Designing a minibinder against a PemK/MazF family toxin

The target was a type II toxin-antitoxin system PemK/MazF family toxin from Methanomicrobia.

Target sequence: MWENLVKGDIVKIPLCHSDLVEAKARPALVLYHDLENRQLTVAYITSKTENLGPTDILITFDSPTCNTAGLPKTSVLKVHWLAVVKRIHVIDKYGEADDVLRVQANKIPHECLAI

Starting binder sequence: SSEQVMRQLLNNTIAYMRRRAAEQGLEKELAKYIADSRQRLQDLIDAGDVDGFFDANEDIASTFNKMVRELKAAQ

All structures and effects on binding described here came from a prediction model, and none was measured in a laboratory.

The first mutant carried Gln8→Val in the binder's first helix, where the glutamine lay against the target's Val84 and hydrogen-bonded to its backbone. The calculation strongly disfavored the swap. No reliable binding pose emerged, perhaps because valine's side chain cannot form that bond and is also less suited to a helix.

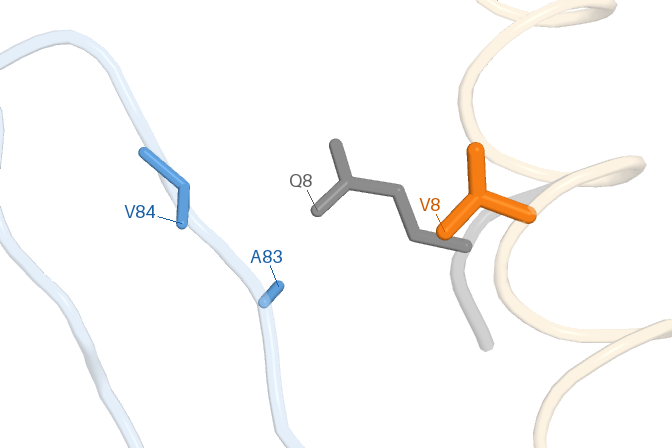
Gln8→Val is shown with the old side chain in gray, the new one in orange, and the target's Ala83 and Val84 in blue. The close-ups each come from a single predicted structure, whose polar contacts are dashed; the text goes by what most predictions agree on, which may be fewer bonds.

Asp51→Leu, in the binder's third helix, replaced an aspartate that only grazed the target's Lys24. This mutant was predicted to bind far more weakly than the starting design. It could not be placed on the target with confidence, a result that so faint a contact did not explain.

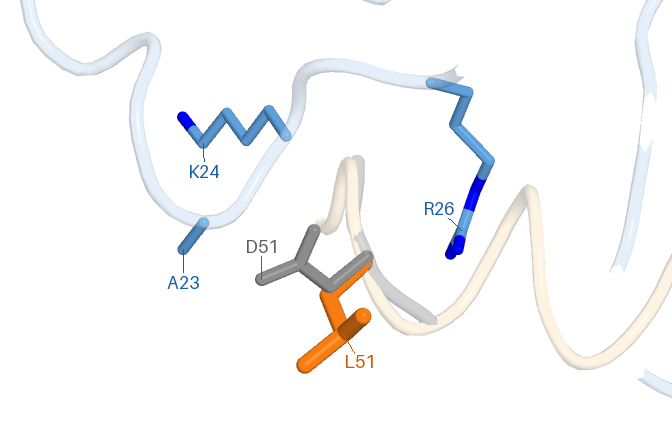
Asp51→Leu is laid onto the earlier design's pose, beside the target's Ala23, Lys24 and Arg26.

Next door, the binder's Val50 rested on Cys16 in a target loop. Val50→Phe was strongly favored and became the working design. The ring reached the target's Val21 and Ala23 as well as Cys16, probably covering nonpolar surface beyond valine's reach. Nearby, the binder's Asp51 gained a hydrogen bond to the backbone of target Lys24, while its Asp55 lost a salt bridge to target Arg26.

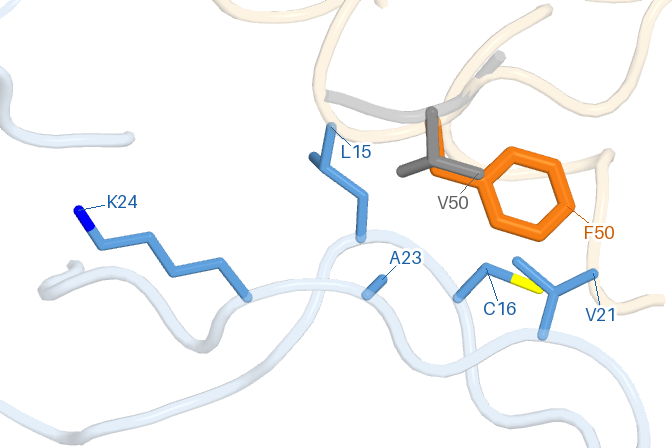
Val50→Phe appears with the target's Leu15, Cys16, Val21, Ala23 and Lys24.

Farther along the third helix, Ala61→Asp changed a small residue that scarcely reached the target's Lys78 and Trp81. The mutant was predicted to bind more tightly, so the working design now carried both Phe50 and Asp61. The aspartate formed a salt bridge with target Lys78, hydrogen-bonded to His80 and lay against Trp81. These gains apparently outweighed any repulsion from the target's nearby Asp56.

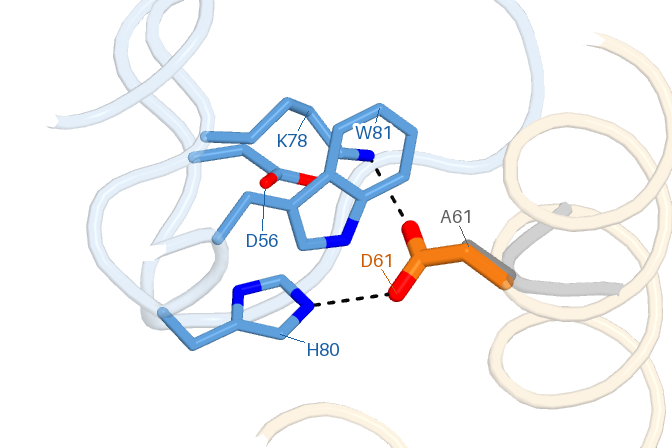
Ala61→Asp is shown among the target's Asp56, Lys78, His80 and Trp81.

Ser2→Val altered the start of the first helix, where serine touched the target's Cys16. The calculation disfavored it relative to the working design. Valine touched both Leu15 and Cys16 of the target, but the binder's Met6 and Phe53 lost their hold on Leu15, suggesting that the new contact came at the expense of existing packing.

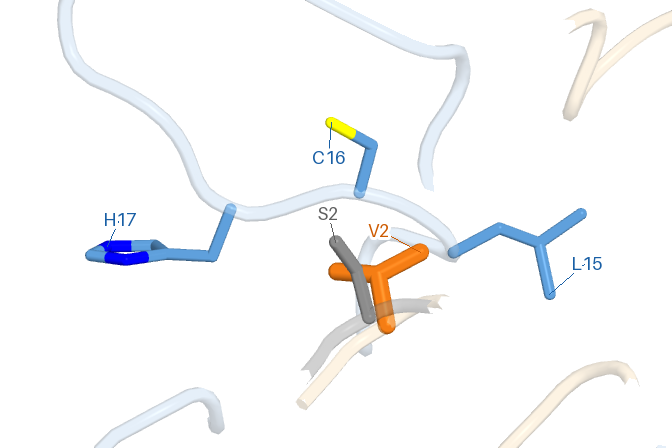
Ser2→Val appears beside the target's Leu15, Cys16 and His17.

Asp61→Arg reversed the charge of the binder residue that engaged the target's Lys78, His80 and Trp81 and sat near its Asp56. Predicted binding was far weaker. The model found no dependable pose, plausibly because a long, positive side chain fitted poorly beside Lys78, even with Asp56 nearby.

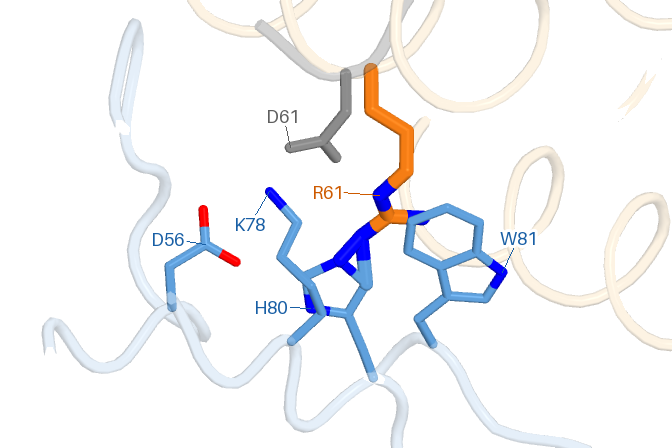
Asp61→Arg is drawn with the target's Asp56, Lys78, His80 and Trp81.

Phe53→Tyr added a hydroxyl to a third-helix ring that leaned on the target's Leu15. This swap was disfavored. Tyrosine still met Leu15, but contacts shifted elsewhere: the binder's Ser2 and Tyr16 gained hydrogen bonds, while its Val5 and Gln8 lost packing against target Val85 and Ala83, respectively. Accommodating the hydroxyl may have changed how the first helix sat.

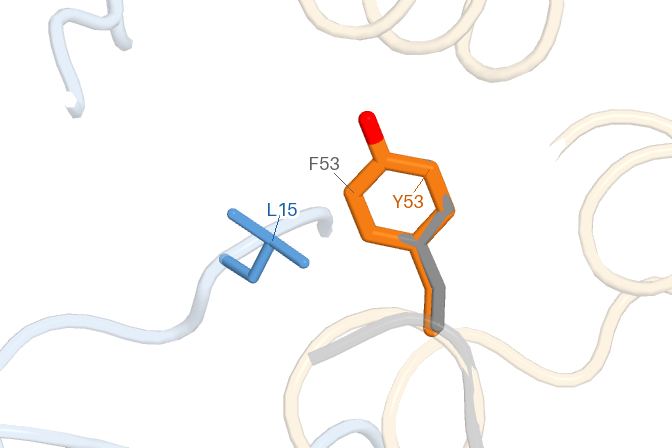
Phe53→Tyr is shown next to the target's Leu15.

Asp51→Leu was then tried in the current working design, where the aspartate bonded to the backbone of target Lys24 and formed a salt bridge with Arg26. Predicted binding was essentially unchanged, and the swap was not kept. Leucine lay against the target's Leu15 and Lys24, perhaps compensating for the lost polar contacts. Since the same swap had been strongly disfavored in the starting design, the improved interface may have made it tolerable.

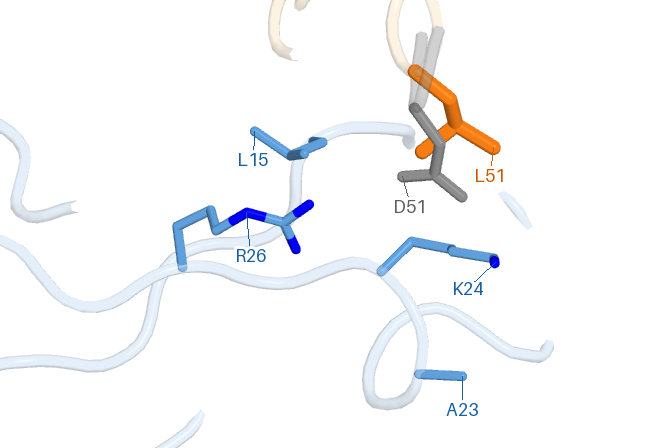
Asp51→Leu appears with the target's Leu15, Ala23, Lys24 and Arg26.

Asp61→Leu put a nonpolar side chain of similar shape in place of the binder's partner for target Lys78 and His80. The calculation came out heavily against it. Leucine touched His80 but lost the salt bridge, the hydrogen bond and the contact with target Trp81. Together with alanine and arginine, it suggested that this site rewarded a negative, hydrogen-bonding group more than bulk.

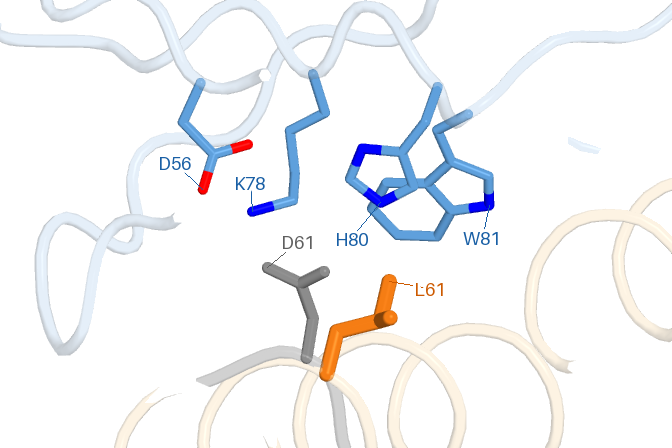
Asp61→Leu is shown among the target's Asp56, Lys78, His80 and Trp81.

The binder's Asn65, late in the third helix, nestled against the target's loop residues Asn51 and Leu52 and hydrogen-bonded to the backbone of Asn51. Asn65→Gln was predicted to bind more weakly. Glutamine touched target Asn51 and Gly53 without making that bond, so its extra methylene probably carried the amide out of position.

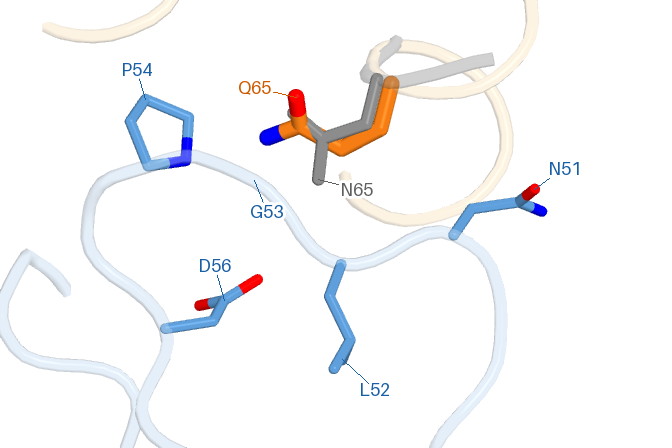
Asn65→Gln is drawn beside the target's Asn51, Leu52, Gly53, Pro54 and Asp56.

Asp51→Glu lengthened the binder's acidic partner for target Lys24 and Arg26. The calculation had no clear preference, and aspartate stayed. Glutamate touched Lys24 but made neither the backbone hydrogen bond nor the salt bridge. As with leucine, those bonds seemed dispensable in the working design.

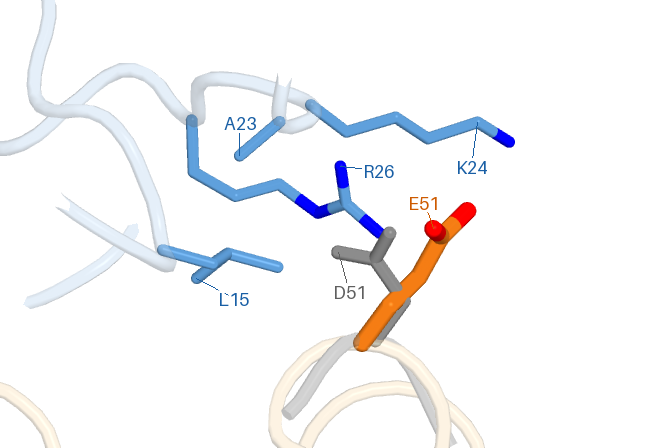
Asp51→Glu appears with the target's Leu15, Ala23, Lys24 and Arg26.

Gln8→Asp shortened and charged a binder residue that now contacted the target's Ala83 and Val84 and still bonded to the Val84 backbone. Predicted binding hardly moved, so glutamine was retained. Aspartate preserved the hydrogen bond and the Ala83 contact. That bond may explain why it was tolerated where valine was not, although valine had been tried only in the starting design.

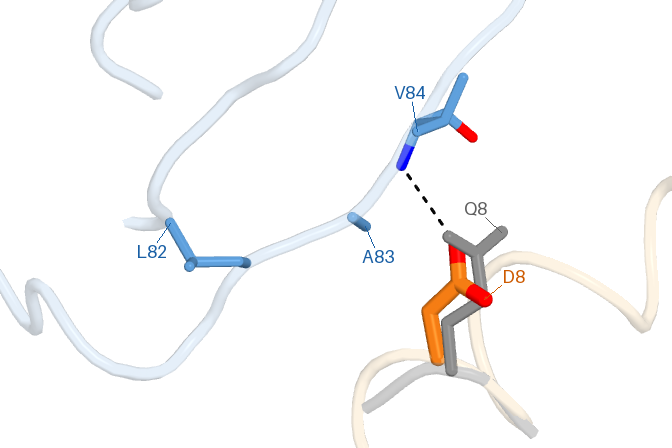
Gln8→Asp is shown alongside the target's Leu82, Ala83 and Val84.

In the binder's second helix, Asp46→Glu changed a residue with no lasting target contact. The swap was neither favored nor disfavored and was left behind. Glutamate made no steady contact either, as might be expected of a conservative change away from the interface.

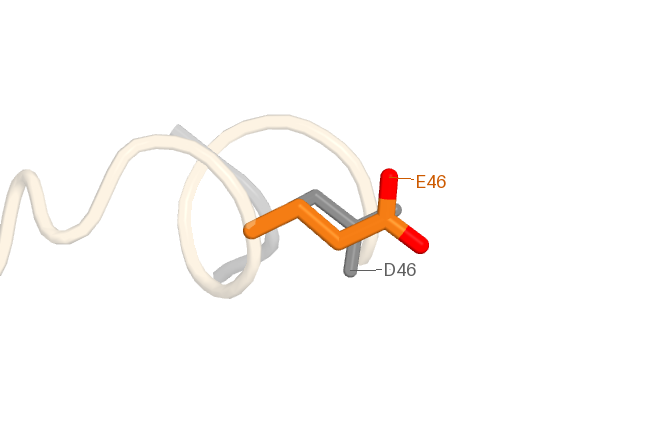
Asp46→Glu is shown with no target residue close enough to be drawn.

Arg19, in the binder's first helix, touched the target's Cys112 and hydrogen-bonded to its backbone. Arg19→Lys was predicted to bind about as tightly as the working design and was not adopted. Lysine instead formed a salt bridge with target Glu111, possibly trading one modest interaction for another.

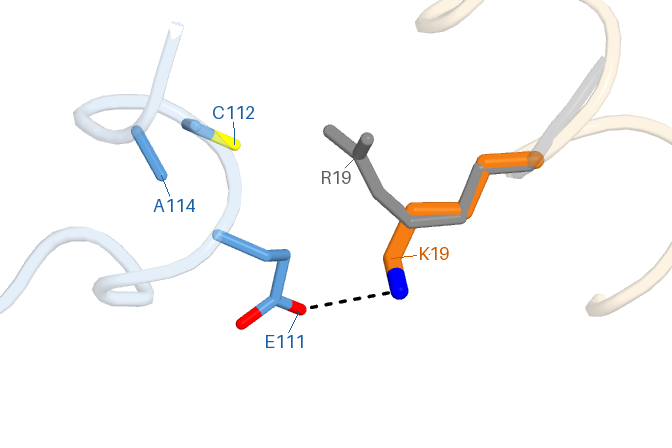
Arg19→Lys appears near the target's Glu111, Cys112 and Ala114.

Arg19→Glu reversed the charge at the same binder position beside target Cys112. The prediction again changed little, and arginine remained. Glutamate touched Cys112 without the hydrogen bond, while the binder's Asn12 gained one to the backbone of target Ala114. Tolerance of either charge suggested that position 19 contributed little.

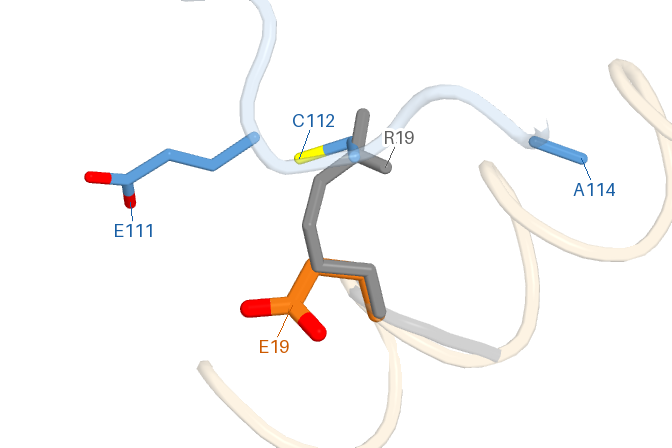
Arg19→Glu is drawn with the target's Glu111, Cys112 and Ala114.

Phe54→Leu removed a third-helix ring seated among the target's Leu15, Arg26, Tyr44 and Trp81. The calculation disfavored this mutant. Leucine kept Leu15 and Arg26 but no longer reached Tyr44 or Trp81, so the larger, flat ring was probably needed to fill the space beside these aromatic residues.

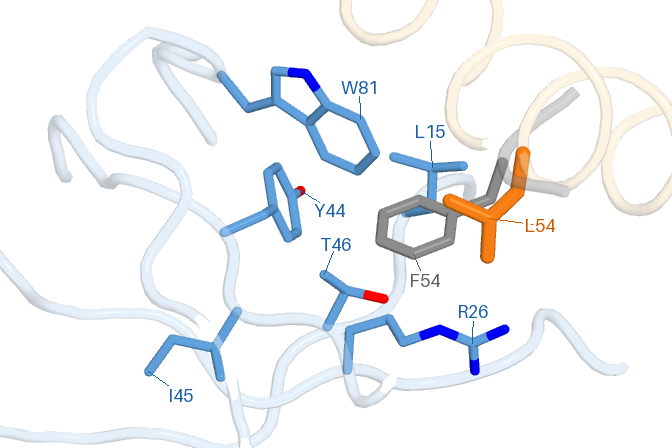
Phe54→Leu is shown among target residues including Leu15, Arg26, Tyr44 and Trp81.

Phe50→Tyr added a hydroxyl to the binder ring that, in the working design, rested on target Cys16. Predicted binding was about the same, and phenylalanine was kept. Tyrosine maintained the Cys16 contact, consistent with a large aromatic ring being the useful feature here.

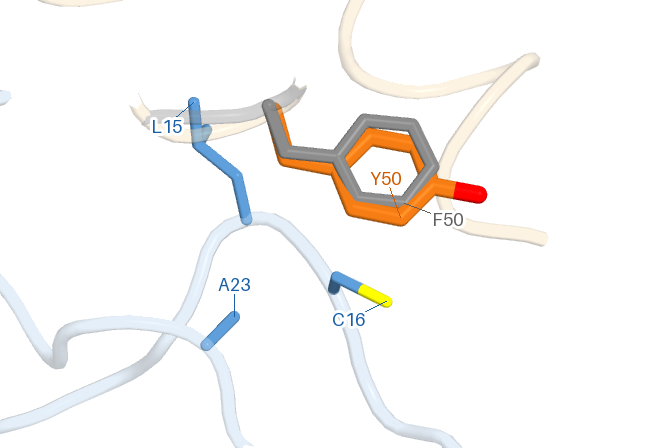
Phe50→Tyr appears beside the target's Leu15, Cys16 and Ala23.

The best design overall carried Val50→Phe and Ala61→Asp. It had a confidently modelled interface and was predicted to bind far more tightly than the starting design.

Final binder sequence: SSEQVMRQLLNNTIAYMRRRAAEQGLEKELAKYIADSRQRLQDLIDAGDFDGFFDANEDIDSTFNKMVRELKAAQ

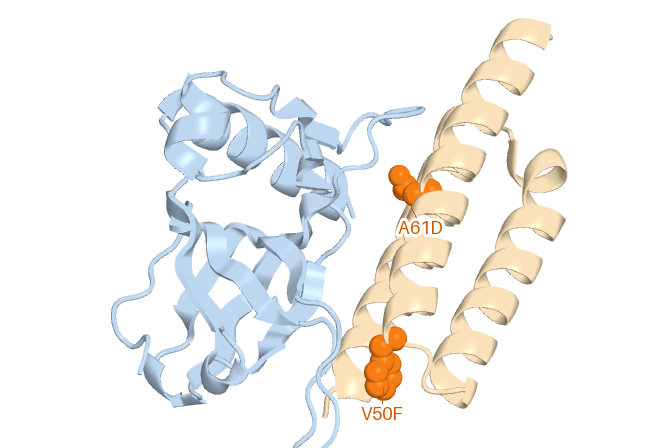
The final complex shows the target in pale blue and the binder in pale orange, with the side chains from Val50→Phe and Ala61→Asp as orange spheres.

Taken together, the predictions favored a binder that met this target with its first and third helices. Its nonpolar contacts called for an aromatic ring at position 50 against target Cys16, phenylalanine at 53 against Leu15, and phenylalanine at 54 reaching Tyr44 and Trp81. Its polar contacts called for aspartate at 61 facing target Lys78 and His80, asparagine at 65 for the backbone of Asn51, and probably a hydrogen-bonding side chain at 8 for the backbone of Val84.

Binder positions 19 and 46 tolerated the swaps tried, as did 51 once Phe50 and Asp61 were present. The choices to avoid, according to the predictions, were arginine or leucine at 61 above all, along with valine at 2 or 8, tyrosine at 53, the smaller leucine at 54 and the longer glutamine at 65.